Designing a minibinder against the quinol monooxygenase YgiN

The target is YgiN from Bacteroidota: MVQVIVFYSVLPIFESPYTTLFSKVRENVLKEDGCIQYELFVSPFNPLRFCLVEKWVSQTALDAHLTTNHMADYFAQSRDFFTDKPIIEIKDIVNERYL

The starting binder has 80 residues: MLTSSEIKKVARDSYNLFIAAVKENFGPEMTSEKGARRLYKHAKAVADYVAELIDEGYSPEDIKEKVKAALPDFIELIRQ

Computed backbone of the complex, before any changes:
């Protein structure tokens, strides 16, 4: 399994356009083979600060996700919405345990 | 009418001007996570002003100068 965590902030003028765009792209992402999780969280301390949490069955599934038409459209529309370049963490999950 | 590319540039330049002014007047801690909740409504107010100037048809350069001129007033609102 592969976990992806993305941290970014949105420019204030693009707050509404971004959340609308993300909601639409998520509908398509959840239909992709191998998508386990695709959830967007907002900081309670900064309404413009986001954390996207993703989980994919494999690196192959993540690679396929990044080449979809809906992701290409999302990247093209959102490219300049952010205050800084998003921070992308990618981790291979070898073992999982829940409490 | 501004192009999509010009709107994005204006949005970024105006935000950076606001953040620089906040740092100058209150120090860098105000632009960190600690200060972010306090700043949100003021950053949004600057963005609303910029959106109005875009709708009125001002050039990117004119918007930048108008934002610079308005920054002292926006900064004063943070002090209150």
């Amino acid at each position: 399994m592969v976990q992806v965590i993305v941290f970014y902030s949105v420019l204030p003028i693009f707050e509404s356009p971004y959340t609308t765009l993300f909601s639409k792209v998520r509908e398509n992402v959840l239909k992709e083979d191998g998508c386990i999780q695709y959830e967007l969280f907002v900081s309670p301390f900064n309404p413009l600060r986001f954390c996207l949490v993703e989980k994919w069955v494999s690196q192959t599934a993540l690679d396929a996700h990044l080449t979809t038409n809906h992701m290409a459209d999302y990247f093209a529309q959102s490219r300049d919405f952010f205050t800084d370049k998003p921070i992308i963490e990618i981790k291979d999950i070898v073992n999982e345990r829940y409490l | 009418m501004l192009t999509s590319s010009e709107i994005k540039k204006v949005a970024r330049d105006s935000y950076n001007l606001f953040i620089a002014a906040v740092k100058e007047n209150f120090g860098p801690e105000m632009t960190s996570e600690k200060g972010a909740r306090r700043l949100y409504k003021h950053a949004k107010a600057v963005a609303d002003y910029v959106a109005e100037l875009i709708d009125e048809g001002y050039s990117p350069e004119d918007i930048k100068e108008k934002v610079k001129a308005a920054l002292p007033d926006f900064i004063e609102l943070i002090r209150q």

The target site centres on a hydrophobic stretch, Leu11, Pro12, Ile13 and Phe14, followed by Glu15. The binder's first helix lies against this stretch and the target loop from Asp80 to Thr83, while its second helix meets the stretch and the target loop from Pro44 to Leu48. All structures and binding outcomes here are computed predictions, with nothing measured in the laboratory. Each candidate mutates the binder, starting from the best design so far.

What happens when Ala43, which only grazes target Pro12, changes to Gln? Computed binding goes up sharply, and the mutation is kept. Gln43 rests against that proline, and binder Lys8 gains a hydrogen bond to the backbone of target Gln77. The longer side chain probably fills space that alanine leaves open.

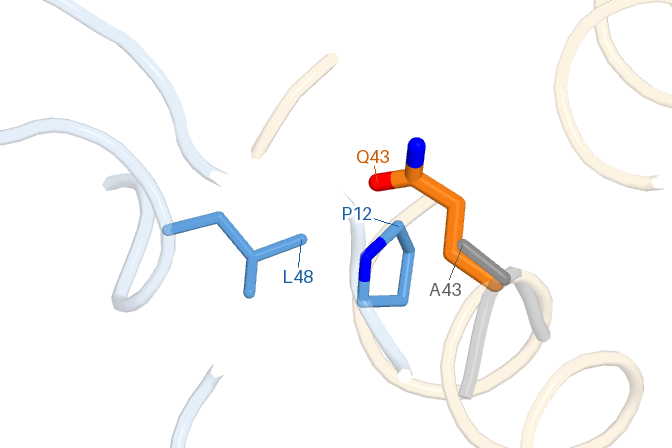
Ala43 to Gln beside target Pro12 and Leu48, with the old side chain gray, the new one orange and target residues blue. The close-ups each come from a single predicted structure, whose polar contacts are dashed; the text goes by what most predictions agree on, which may be fewer bonds.

What about Arg12 to Ser, Arg37 to Trp, Gln43 to Val and Ala47 to Trp together? Arg12 touches target Leu11 and Thr83 and hydrogen-bonds to the target backbone at Phe82 and Thr83. Arg37 meets target Phe45, Gln43 target Pro12, and Ala47 target Pro12 and Ile13. The set is expected to hurt badly and is dropped. The binder has no reliable placement, possibly because of lost hydrogen bonds and added bulk, though no single mutation can be blamed.

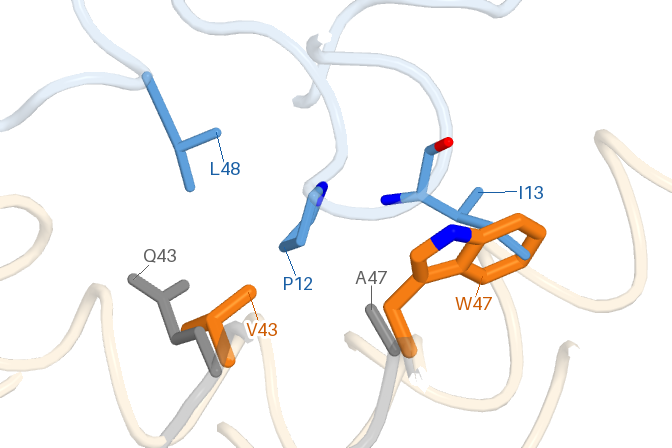
Ala47 to Trp and Gln43 to Val, overlaid on the earlier pose, with target Pro12, Ile13 and Leu48.

How do Ile7 to Gln, Ser32 to Glu, Lys34 to Glu and Gly35 to Leu fare? Only Ile7 has a steady contact, with target Phe14. Computed binding drops steeply, and the candidate is discarded. No clear complex emerges. A polar amide may suit the aromatic ring poorly, but the other mutations could also matter.

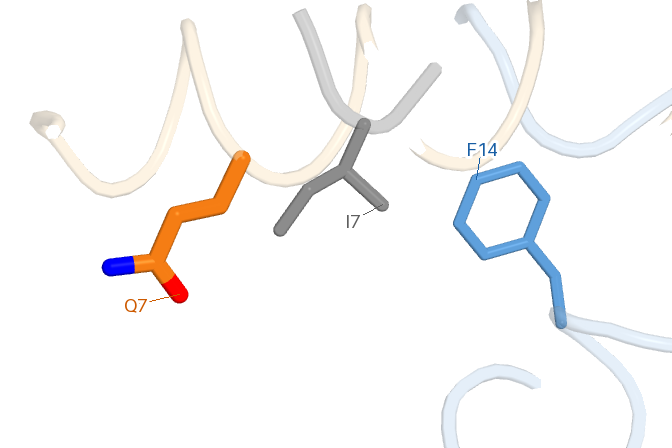
Ile7 to Gln beside target Phe14.

What follows from Ala11 to Phe, Ala36 to Asn, Arg37 to Trp and Tyr40 to Met? The first three lie against target Phe14, Asn46 and Phe45 respectively, while Tyr40 hydrogen-bonds to target Glu15 and touches target Pro47 and Leu48. The combination is predicted to impair binding severely and is rejected. Docking becomes uncertain, perhaps through crowding at the alanine sites or loss of the tyrosine's hydroxyl and ring.

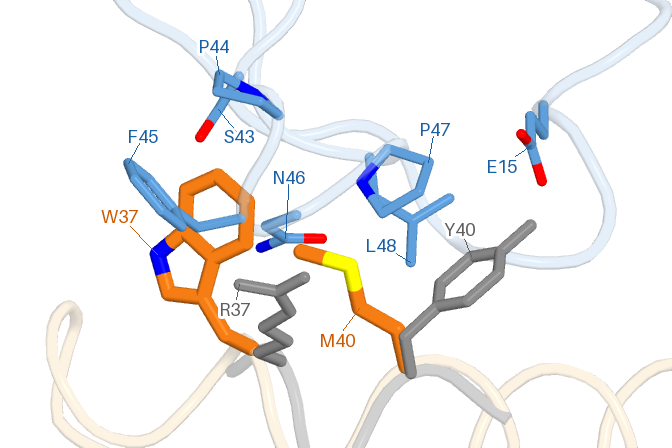
Tyr40 to Met and Arg37 to Trp, overlaid on the earlier pose, with target Glu15 and Ser43 through Leu48.

Do Asp13 to Glu, Leu17 to Glu, Gln43 to Asp and Ala45 to Leu help or hurt? Only Gln43 consistently touches the target, at Pro12. They are expected to hurt greatly and are left behind. The binder's position is unresolved. A short, charged aspartate may sit badly against proline, although its effect is not isolated.

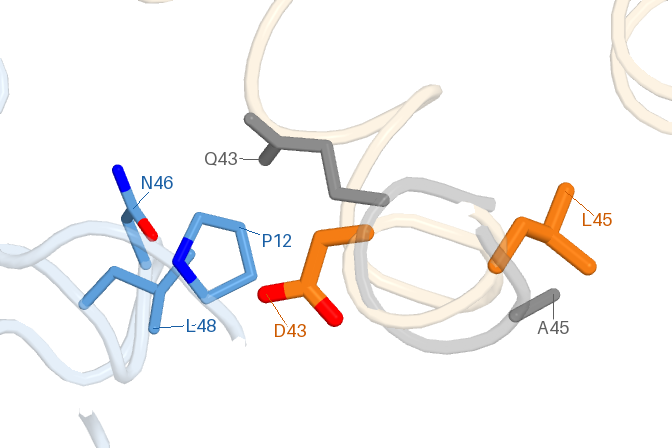
Gln43 to Asp and Ala45 to Leu, overlaid on the earlier pose, with target Pro12, Asn46 and Leu48.

What does Arg12 to Tyr do, given arginine's contacts with target Leu11, Phe82 and Thr83? Computed binding goes far down, so arginine stays. Tyrosine still touches target Leu11 and bonds to the Phe82 backbone, but loses target Thr83. Binder Lys8 also trades target Gln77 and Phe81 for a salt bridge with target Asp80. Arginine's several hydrogen-bond donors probably span this loop better than one hydroxyl can.

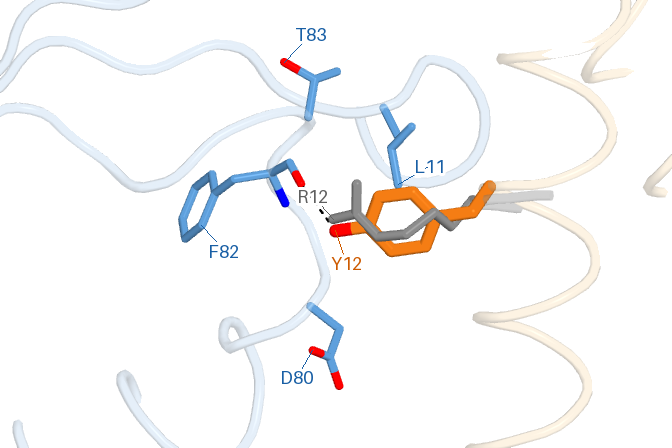
Arg12 to Tyr with target Leu11, Asp80, Phe82 and Thr83.

Does Asn16 to Glu matter, when the asparagine has no lasting target contact? It is predicted to impair binding and is not kept. Glutamate makes no steady contact either, so the contacts do not explain the loss.

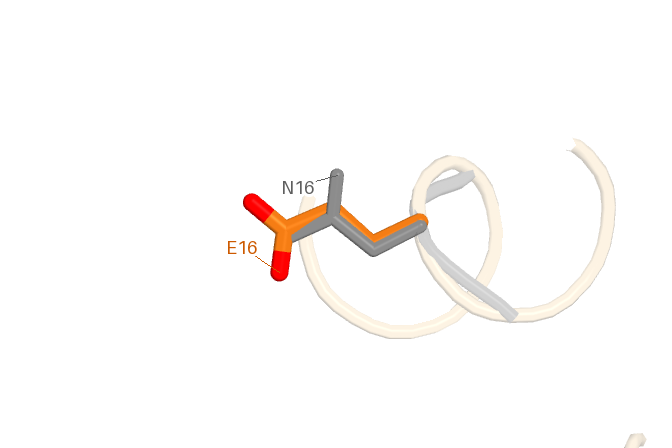
Asn16 to Glu, with no target residue near enough to draw.

And Ser5 to Glu, at another first-helix position without a regular target partner? Computed binding falls sharply, and serine is retained. The model cannot place the binder with confidence, leaving the cause unclear.

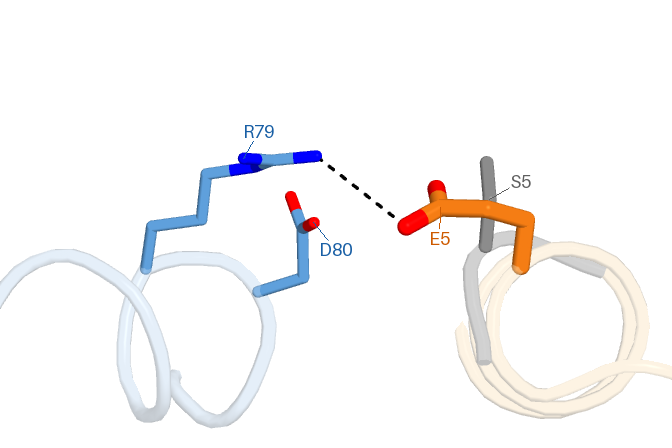
Ser5 to Glu near target Arg79 and Asp80.

How does Val10 to Leu turn out, where valine likewise makes no steady target contact? It is expected to hurt considerably and is set aside. No dependable binding arrangement appears. Leucine might disturb the binder's own packing, but the contacts give no evidence on this.

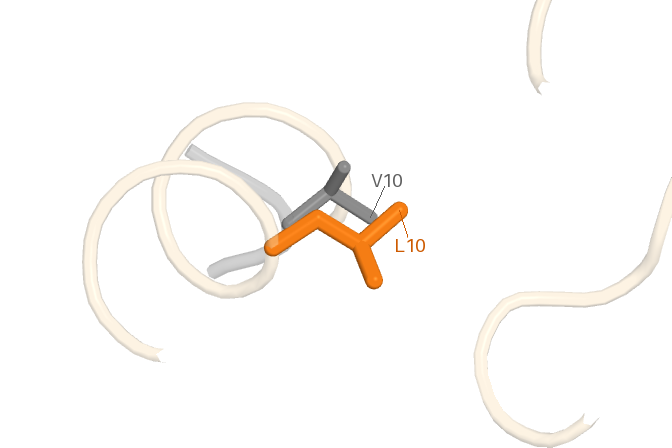
Val10 to Leu, with no target residue within drawing range.

What if Lys44, which forms a salt bridge with target Glu15, changes to Met? This is predicted to improve binding and is carried forward. Met44 gives up the salt bridge and settles against target Pro12. Covering that nonpolar ring may be worth more than an ion pair that competes with water.

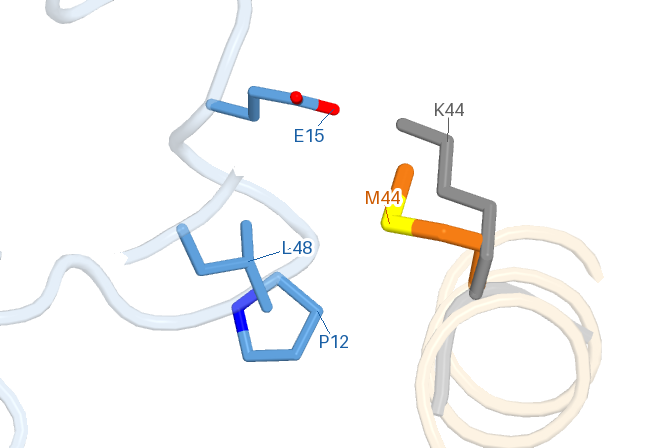
Lys44 to Met with target Pro12, Glu15 and Leu48.

What comes of Ala51 to Leu, where alanine just brushes target Ile13? Computed binding goes up, making this the best design so far. Leucine also makes only a glancing contact here. Extra hydrophobic surface near the isoleucine may help, though the contacts show no clear gain.

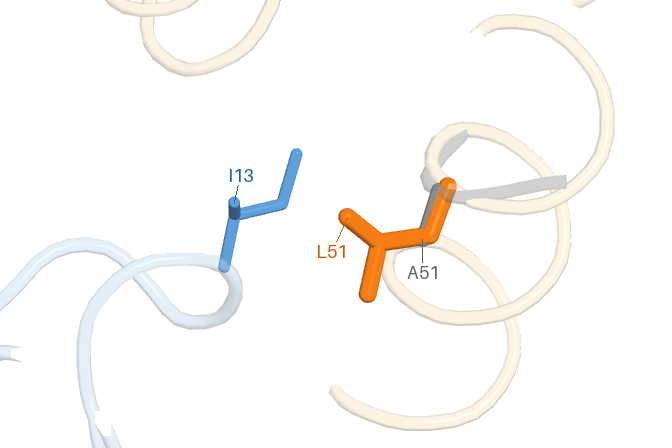
Ala51 to Leu beside target Ile13.

What is the effect of Ala11 to Gln, Arg12 to Met, Tyr15 to Phe and Glu33 to Gln? Ala11 nestles against target Ile13 and Phe14, Arg12 bonds to the target loop backbone, and Tyr15 covers target Leu11, Pro12 and Thr83. Glu33 has no steady partner. The set is predicted to impair binding greatly and is dropped. The complex is poorly defined, plausibly because methionine cannot supply arginine's hydrogen bonds or glutamine crowds a hydrophobic spot.

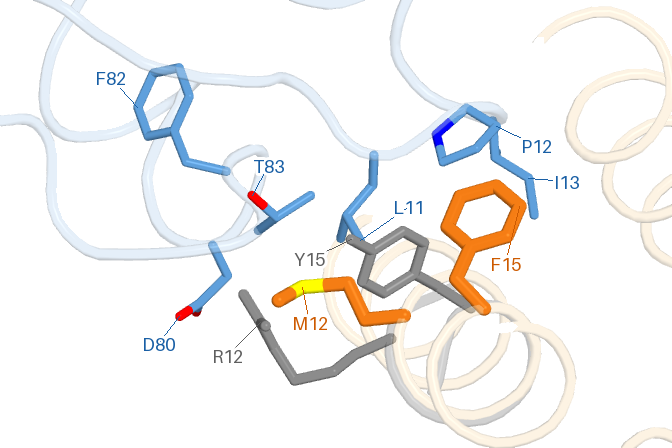
Tyr15 to Phe and Arg12 to Met, overlaid on the earlier pose, with target Leu11, Pro12, Ile13, Asp80, Phe82 and Thr83.

How about Arg12 to Gln alone, replacing the side chain that touches target Leu11 and bonds to target Phe82 and Thr83? Computed binding goes down steeply, and arginine remains. Glutamine keeps the leucine contact but makes neither backbone bond, and binder Lys8 shifts as it does with tyrosine here. Both replacements suggest that arginine's reach and multiple donors matter, and the new Lys8 salt bridge does not appear to compensate.

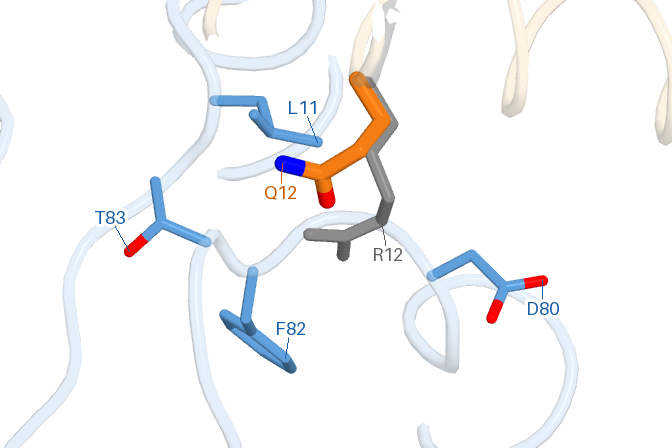
Arg12 to Gln with target Leu11, Asp80, Phe82 and Thr83.

What happens when Ala47, lying against target Pro12 and Ile13, changes to Ile? The mutation is expected to hurt badly and is rejected. The binder has no convincing placement, probably because a branched side chain overfills a space suited to a methyl group.

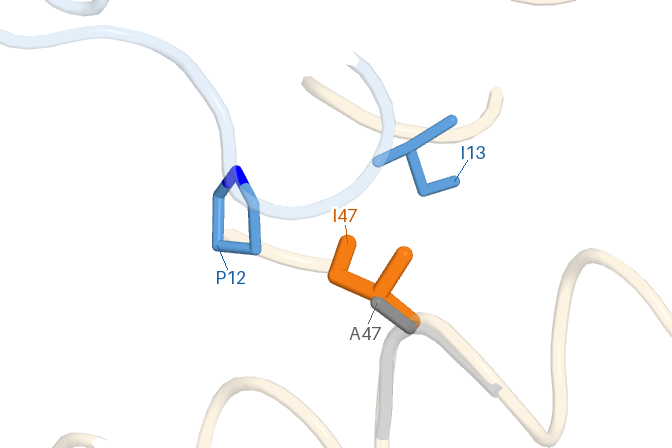
Ala47 to Ile, overlaid on the earlier pose, with target Pro12 and Ile13.

What do Met1 to Gly, Asn16 to Glu, Arg38 to Glu and Lys41 to Pro do, when none of these positions steadily contacts the target? Together they are expected to help, and all four are kept. The new residues find no lasting partners, and binder Arg12 loses its contact with target Leu11, so the contacts leave the gain unexplained. Asn16 to Glu is unfavorable alone in an earlier design, a reminder that a set's success need not extend to each member.

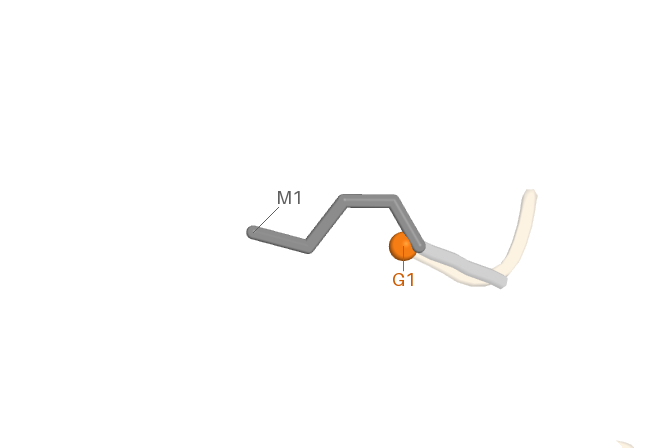
Met1 to Gly, with no target residue close enough to show.

How does Ser5 to Glu behave in this background, where serine still lacks a steady contact? Computed binding is essentially unchanged, so serine stays. Glu5 forms a salt bridge with target Arg79 but sits near the negative target Asp80. Binder Lys8 comes near the positive target Arg79, and binder Arg37 loses a hydrogen bond to the backbone of target Pro44. Gains and costs may cancel here, while the same mutation's earlier large loss suggests that its effect depends on the surrounding sequence.

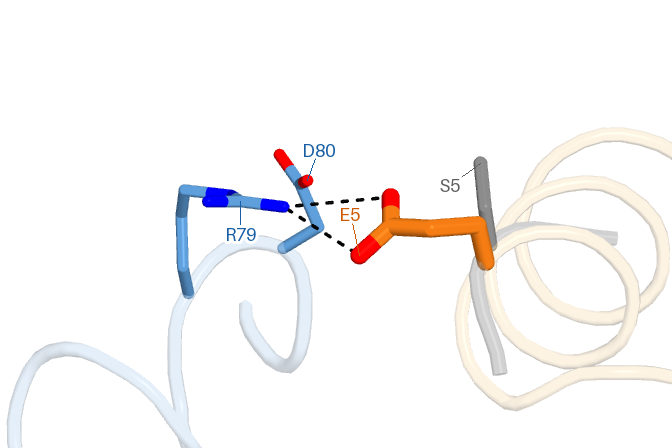
Ser5 to Glu with target Arg79 and Asp80.

The best design overall carries Met1 to Gly, Asn16 to Glu, Arg38 to Glu, Lys41 to Pro, Ala43 to Gln, Lys44 to Met and Ala51 to Leu. Its interface is confidently modelled, and it is predicted to bind far better than the start: GLTSSEIKKVARDSYELFIAAVKENFGPEMTSEKGARELYPHQMAVADYVLELIDEGYSPEDIKEKVKAALPDFIELIRQ

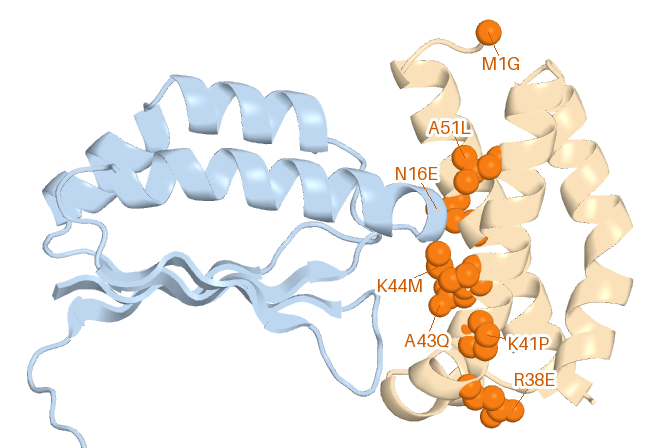
The final complex, with the target pale blue, the binder pale orange and side chains that differ from the start as orange spheres.

What does this target want from a binder? The predictions favor close coverage of its hydrophobic stretch. Binder Tyr15, Gln43, Met44 and Ala47 surround target Pro12, with long, uncharged side chains preferred at 43 and 44. Binder Ala11, Ala47, Val50 and Leu51 meet target Ile13, while binder Ile7, Lys8 and Ala11 cover target Phe14.

Around this patch, the predictions favor hydrogen bonds, especially from binder Arg12 to the target backbone at Phe82 and Thr83. Binder Lys8 bonds to the target backbone at Gln77 and Arg79, binder Arg37 to that at Pro44 and Phe45, and binder Tyr40 to target Glu15, though none of these three is mutated alone. The predictions argue against replacing binder Arg12, enlarging binder Ala47, or assuming that positions without target contacts, such as binder Val10, are free to change.